# Fitting a minibinder to a cysteine methyltransferase

The binder covers a surface made of a helix near the target's N-terminus and several neighboring loops, where hydrophobic side chains lie among lysines and glutamates. The target is a cysteine methyltransferase from Candidatus Jorgensenbacteria, possibly just one domain of it, and the binder is an 86-residue helical miniprotein.

Target sequence: MKKKLSFKEKVWTAAKFIPPGKVSTYKEISRIINQPQAFRAVGQALNKNKNLYPPKFSGKILAGEKIPCHRVIRSSGFIGGYVKGQREKIRILKKEGVQIKNCRIDLKRFCFIFGSKNIRRFGKLK

Starting binder: SEEEGEFVEENLIAFAAFFDAQARYQREGRARGLSPALERQIRQAVRDAREGSSRYAARFGDSPEGRFVRRESERKIDRFEREVYA

A model of the two together, with the target as the first chain:
């Protein structure tokens, strides 16, 4: 039988596709996982995820690629929360080449869109 | 639509299985080598993820963003195979 994904697993799997130097939004993730009204729950699944990094001296095998929770922000362009605090989220995003001014990111430049039918959100009418 | 939701979920399942195989390899295979069961899991997960990437491209790949998502999934798969077999 095929494994059924929990809500958090869908959110985390979708987030793993966002490359460094790009961001997505809680709203975009909620649409991609086919639960478009669930963007607050998406934020909770990402912003409270303590499994971002394994302890570097634990010797334990990682759960695949790190979940880039820091690359998911609000649809307003505002950074939003992060498990290690907003300052750390900003630091990592800047290291990846994302420009941030007043805790906001220009989504027209930095937003990663998962599919062609969803690319109209920034800069175009529906 | 329901059809788009089922398609997206099927591909998310394939990629979740791929990431699970990655995690298991990092937990077990990197230190101890590939058991037959782990190798079978990796082969199956890679095959399913490549099929998912191809189906995604066939359905959503006309846009620059769709092509980018496909390339990123394939890049992740290729990197993992190099890590396992290099």
């Amino acid at each position: 039988m095929k494994k059924k994904l929990s809500f958090k697993e869908k959110v985390w799997t979708a987030a793993k596709f966002i490359p460094p130097g790009k961001v997505s939004t809680y709203k975009e993730i909620s649409r991609i996982i086919n639960q478009p009204q669930a963007f607050r729950a998406v934020g909770q699944a990402l912003n409270k995820n303590k499994n971002l990094y394994p302890p570097k001296f634990s010797g334990k095998i990682l759960a695949g690629e790190k979940i880039p929770c820091h690359r998911v922000i609000r649809s307003s362009g505002f950074i939003g929360g992060y498990v290690k605090g907003q300052r750390e989220k900003i630091r990592i995003l800047k290291k990846e080449g994302v420009q941030i001014k007043n805790c906001r990111i220009d989504l027209k430049r930095f937003c990663f869109i998962f599919g062609s039918k969803n690319i109209r959100r920034f800069g175009k009418l529906k | 639509s329901e059809e788009e939701g089922e398609f997206v979920e099927e591909n998310l399942i394939a990629f979740a299985a791929f990431f699970d195989a990655q995690a298991r390899y990092q937990r077990e295979g990197r230190a101890r080598g590939l058991s037959p069961a782990l190798e079978r899991q990796i082969r199956q997960a890679v095959r399913d993820a490549r099929e998912g990437s191809s189906r995604y491209a066939a359905r959503f790949g006309d846009s620059p963003e769709g092509r980018f998502v496909r390339r990123e999934s394939e890049r992740k798969i290729d990197r993992f195979e190099r890590e396992v077999y290099a």

All structures and effects on binding here are computed, not measured. Each step mutates the working design, the best binder so far, and is compared with it.

## 1. R27Q and E65D

Binder Arg27, in helix 1, grazes target Ile61, while binder Glu65, in helix 3, packs on target Ile113. What happens when both are shortened?

The modelled interface improves, and both mutations enter the working design. The binder shifts, Gln27 has no lasting contact, and Asp65 hydrogen-bonds to the backbone of target Ile113. That bond may help, though this step cannot separate the mutations.

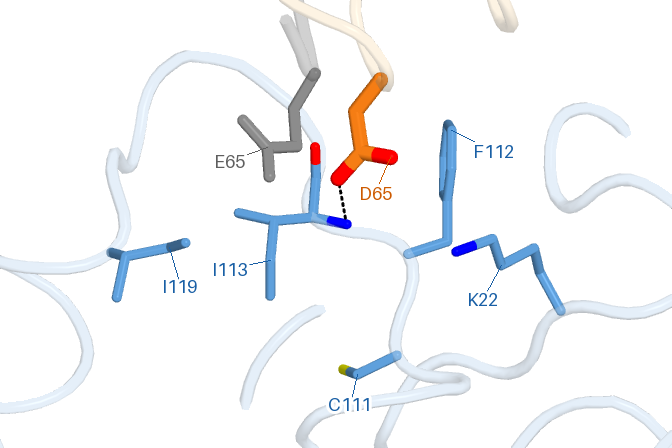
E65D near target Lys22, Phe112 and Ile113, with the old side chain gray, the new one orange and target residues blue. Here and below, any dashes link polar atoms that lie close in one sampled model; the text goes by what most predictions agree on, which may be fewer bonds.

## 2. F15R

Phe15, in the binder's first helix, rests against target Phe17. Can arginine take its place?

The modelled interface deteriorates sharply, and the mutation is dropped. No reliable pose emerges, perhaps because a charged group suits this aromatic neighbor poorly.

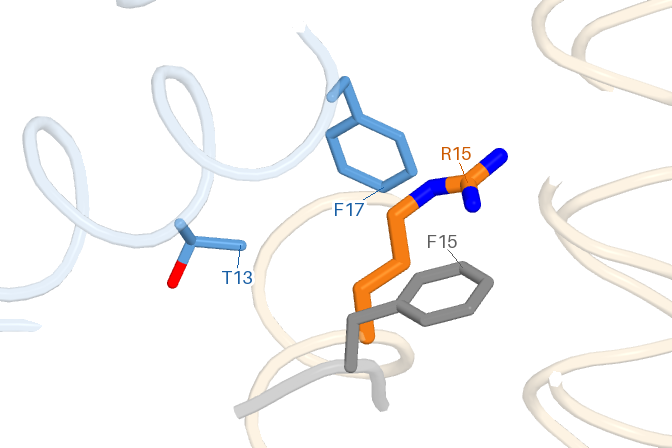
F15R with target Thr13 and Phe17.

## 3. F15L and E72R

Binder Phe15 touches target Phe17, and Glu72 in helix 3 touches target Pro19. How does a leucine at 15 fare together with a charge reversal at 72?

The pair is predicted to diminish binding greatly and is discarded. The binder's placement becomes uncertain, and either mutation could be responsible.

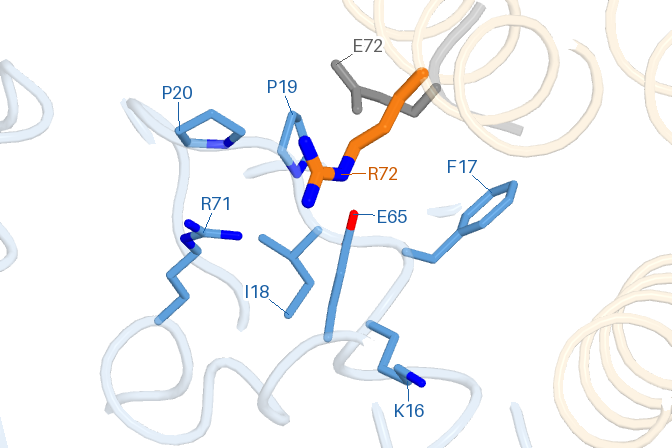
E72R with target Phe17, Pro19 and Glu65.

## 4. A16V and R30K

In helix 1, binder Ala16 packs on target Leu5, while Arg30 has no regular partner. What do valine and lysine do here?

The modelled interface deteriorates severely, so neither stays. No trustworthy pose is found. Branched valine might crowd Leu5 or strain the helix, but it is not tested alone.

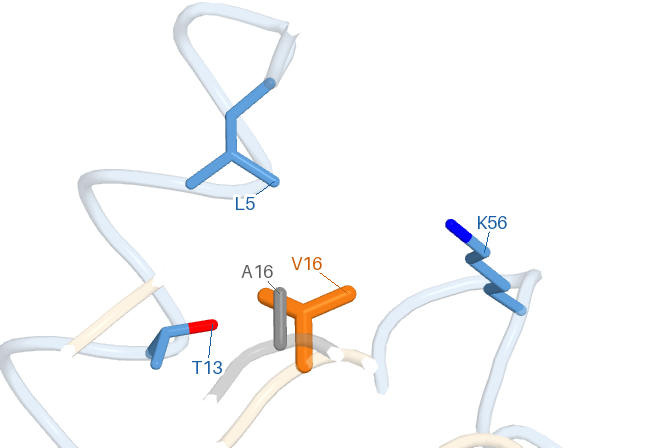
A16V with target Leu5, Thr13 and Lys56.

## 5. D65E

Binder Asp65 hydrogen-bonds to the backbone of target Ile113. Does it matter if the acid grows back by one carbon?

Reverting is predicted to diminish binding, so Asp65 remains. The pose moves and the glutamate finds no stable contact. The shorter side chain probably positions its carboxylate better against this loop.

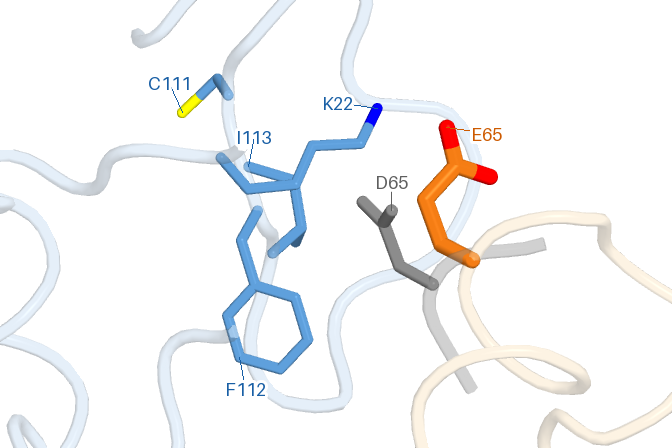
D65E with target Lys22, Phe112 and Ile113.

## 6. E4D and A23Q

Two helix 1 residues touch the target only lightly: Glu4 at target Ser116, and Ala23 at target Ala63 and Gly64. What follows from shortening the first and lengthening the second?

The modelled interface deteriorates, and the pair is set aside. Asp4 brushes target Ile119 and Phe122, while Gln23 makes no consistent contact. Binder Phe19 leaves target Thr13 and Glu65, and binder Gln26 loses its hydrogen bond to target Gly64. Glutamine may be too bulky at 23, though the mutations are not separated.

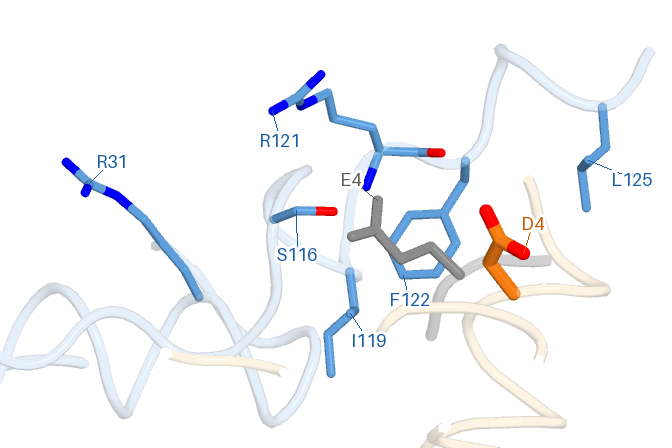
E4D with target Ser116, Ile119 and Phe122.

## 7. G5L and F15L

Binder Gly5, early in helix 1, skims target Asn34, and binder Phe15 lies on target Phe17. Will leucines serve at both sites?

They are predicted to diminish binding drastically and are not kept. No dependable pose results. F15L is shared with step 3, which makes it a suspect, but it has a companion both times.

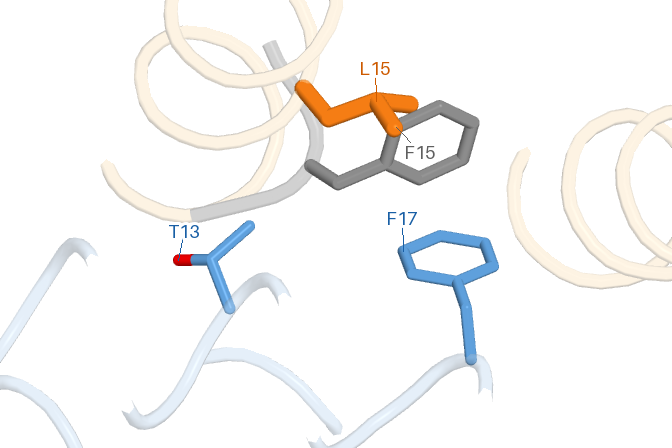
F15L with target Thr13 and Phe17.

## 8. F68Y

Phe68, in the binder's third helix, packs on target Pro19 and Phe112. What does adding a hydroxyl to its ring do?

This is predicted to boost binding, and Tyr68 joins the working design. The ring stays on Pro19 as the binder shifts, and binder Lys76 comes to lie on target Phe17. Binder Asp20 also nears the like-charged target Glu9. The repositioning may matter, but the contacts give no clear explanation.

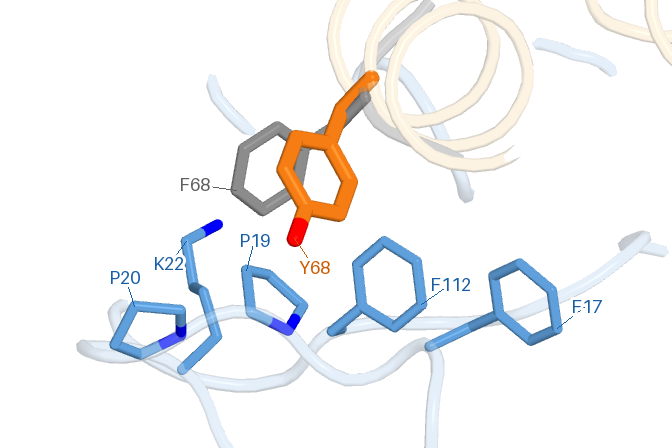
F68Y with target Pro19, Lys22 and Phe112.

## 9. N11F

Binder Asn11, in helix 1, has no lasting contact with the target. How does a large hydrophobic ring fare in its place?

The modelled interface improves, and Phe11 is carried forward. It packs on target Phe17 and Phe114, probably covering hydrophobic surface that asparagine left open. Elsewhere in the binder, Val8 reaches Phe114, Ser73 reaches Phe17, and Asp65 forms a salt bridge with target Lys22.

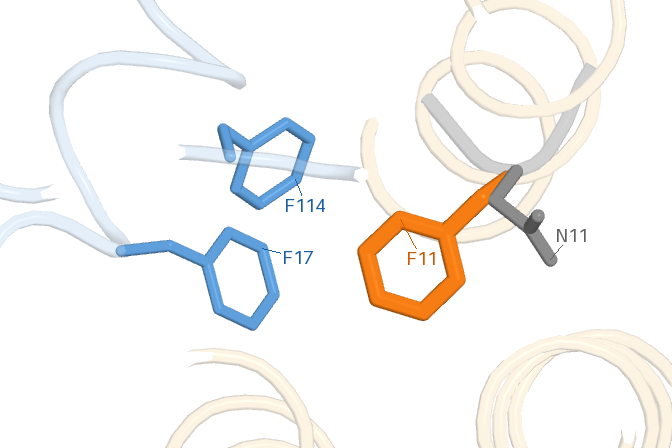
N11F with target Phe17 and Phe114.

## 10. R59L

Binder Arg59, in helix 2, hydrogen-bonds through its backbone to target Lys117. What if its side chain becomes leucine?

Predicted binding is essentially unchanged, and Arg59 stays. Leu59 only grazes Lys117, and the salt bridge from binder Asp65 to target Lys22 disappears. Neither link seems decisive.

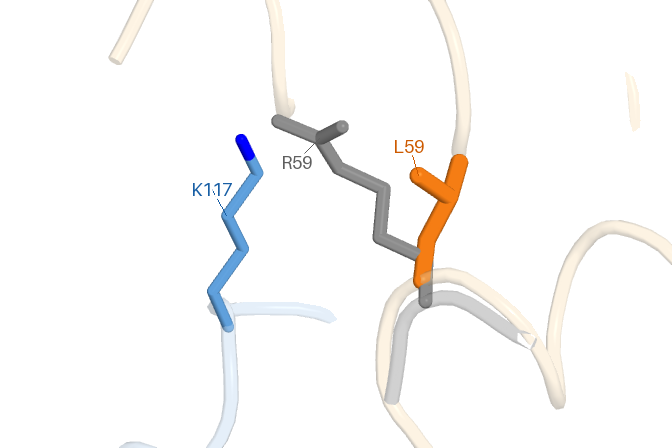
R59L with target Lys117.

## 11. F19K

Binder Phe19, in helix 1, packs on target Thr13, Lys16, Phe17 and Glu65. With an acid nearby, how does lysine compare?

The modelled interface deteriorates greatly, and Phe19 is retained. The lysine lies against target Phe57 instead, and binder Gln22 and Gln26 lose their hydrogen bonds to the target backbone. The broad ring likely seats this stretch of helix in a way a flexible, charged chain cannot.

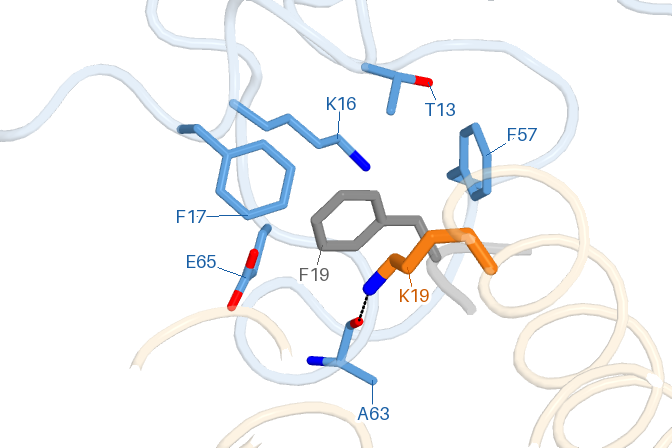
F19K with target Thr13, Lys16, Phe17, Phe57 and Glu65.

## 12. F11H

Binder Phe11 sits against target Phe17 and Phe114. Can histidine's ring do the same job?

The swap is predicted to diminish binding and is dropped. His11 makes only glancing contact with both, probably because it is smaller and more polar.

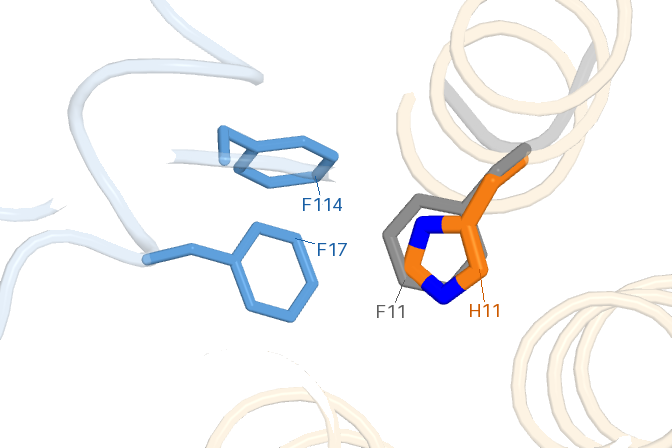
F11H with target Phe17 and Phe114.

## 13. F11W

What about tryptophan in place of binder Phe11, against the same two target phenylalanines?

The modelled interface holds about level, so Phe11 stays. Trp11 packs on both rings, while binder Val8 loses touch with target Phe114. A large hydrophobic ring seems to be what counts, with no benefit from further bulk.

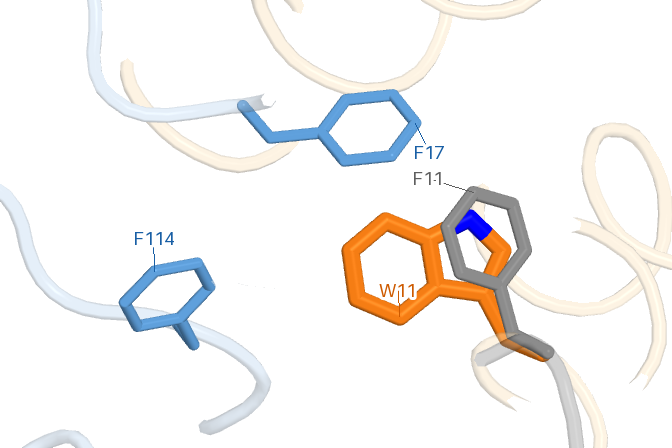
F11W with target Phe17 and Phe114.

## 14. F15K

Binder Phe15 still meets target Phe17. How does lysine, with its long carbon chain and charged tip, fare there?

It is predicted to diminish binding steeply and is discarded. Lys15 does pack on Phe17, but neighboring binder Phe19 comes away from target Thr13, Phe17 and Glu65. As with arginine, positive charge seems to unsettle this hydrophobic cluster.

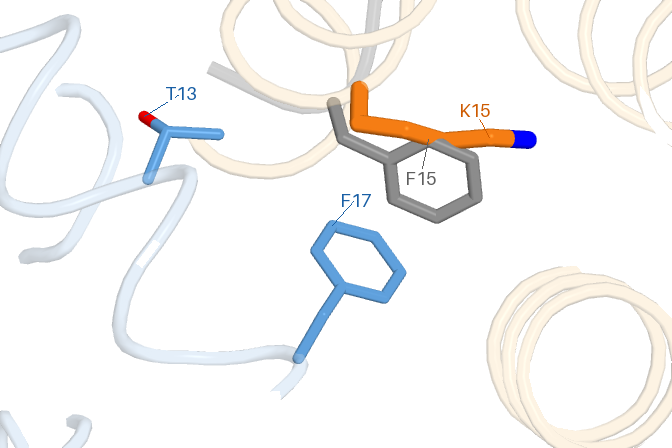
F15K with target Thr13 and Phe17.

## 15. F15W and Q26E

Binder Phe15 contacts target Phe17, and Gln26, further along helix 1, hydrogen-bonds to the backbone of target Gly64. What comes of a larger ring at 15 and an acid at 26?

The modelled interface deteriorates, and neither is adopted. Trp15 keeps the contact with Phe17, but Glu26 scarcely reaches Gly64. Glutamate cannot donate a hydrogen bond as glutamine can, although tryptophan's bulk could also be at fault.

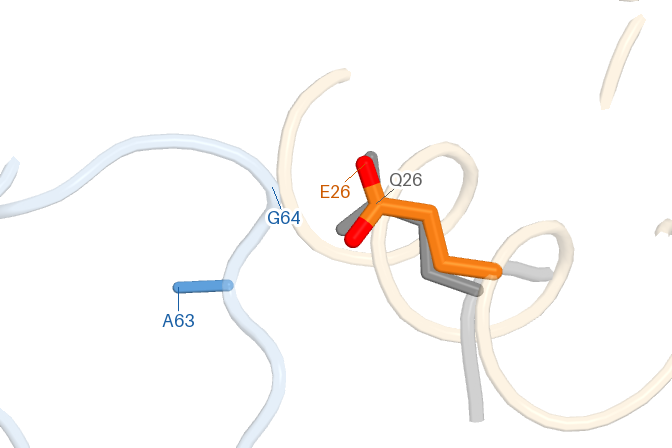
Q26E with target Ala63 and Gly64.

## 16. E9D

Binder Glu9, in helix 1, packs on target Lys10 and forms a salt bridge with it. Does the length of this acid matter?

Predicted binding hardly changes, and Glu9 remains. Asp9 gives up the packing but keeps the salt bridge, so either acid appears adequate.

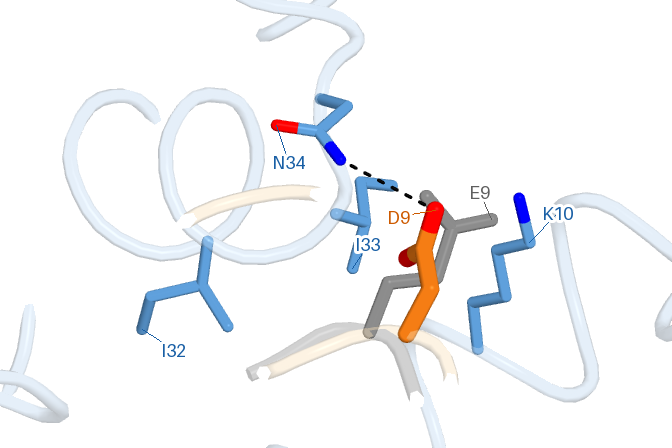
E9D with target Lys10, Ile32 and Ile33.

## 17. F15A

What happens if binder Phe15, lying on target Phe17, is trimmed to a methyl group?

The modelled interface deteriorates, though less than with lysine, and Phe15 is kept. Ala15 still touches Phe17, but binder Ser73 and Lys76 no longer do, and binder Tyr68 slips off target Phe112. The ring may help seat helix 3, and removing it seems less costly than introducing positive charge.

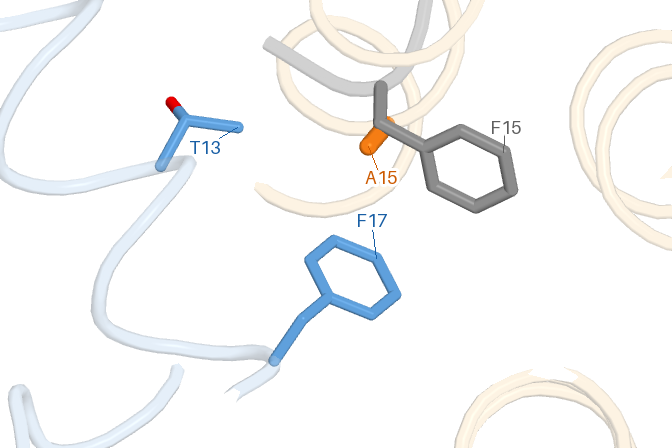
F15A with target Thr13 and Phe17.

## 18. E4D and Q27R

Binder Glu4 brushes target Gly115, Ser116 and Lys117, while binder Gln27 brushes target Lys56, Ile61 and Ala63. What does a shorter acid do alongside a restored arginine?

The modelled interface is much the same, and the working design stands. Both new side chains touch the target only lightly. This hints that E65D mattered more in step 1, and A23Q in step 6, though the surrounding sequence has since changed.

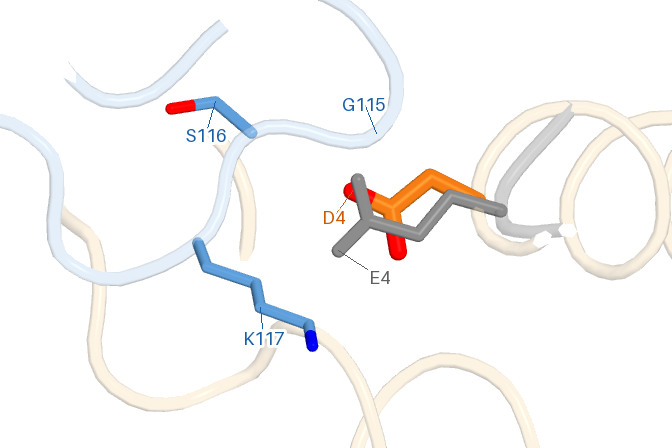
E4D with target Gly115 and Lys117.

## What this target wants

The best design comes from step 9 and carries N11F, R27Q, E65D and F68Y. Its modelled interface is far better than the starting one and is predicted with confidence.

Final binder: SEEEGEFVEEFLIAFAAFFDAQARYQQEGRARGLSPALERQIRQAVRDAREGSSRYAARFGDSPDGRYVRRESERKIDRFEREVYA

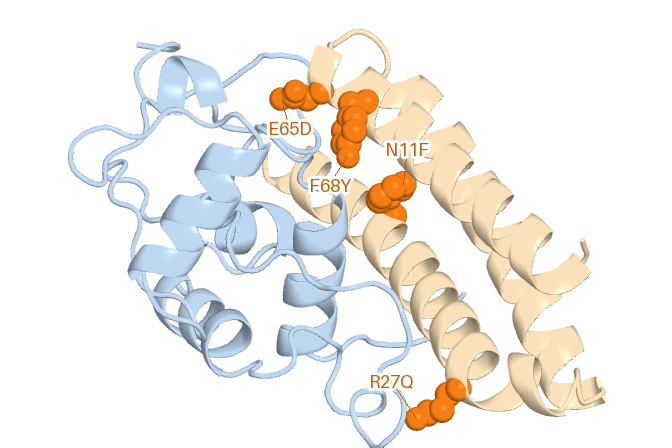
The final complex, with the target pale blue, the binder pale orange and side chains that differ from the start as orange spheres.

The predictions favor an aromatic cluster around target Phe17 and Phe114: phenylalanine or tryptophan at binder position 11, and phenylalanine at 15 and 19. In helix 3, they favor aspartate over glutamate at 65, against the target's Ile113 backbone, and tyrosine over phenylalanine at 68, against target Pro19.

On evidence from paired mutations only, they also favor keeping binder Ala16 and Ala23 small, and Gln26 as a hydrogen-bond donor. Binder positions 4, 9, 27 and 59 appear more tolerant. The changes to avoid most are positive charges at binder positions 15 and 19, followed by smaller side chains at 11 and 15.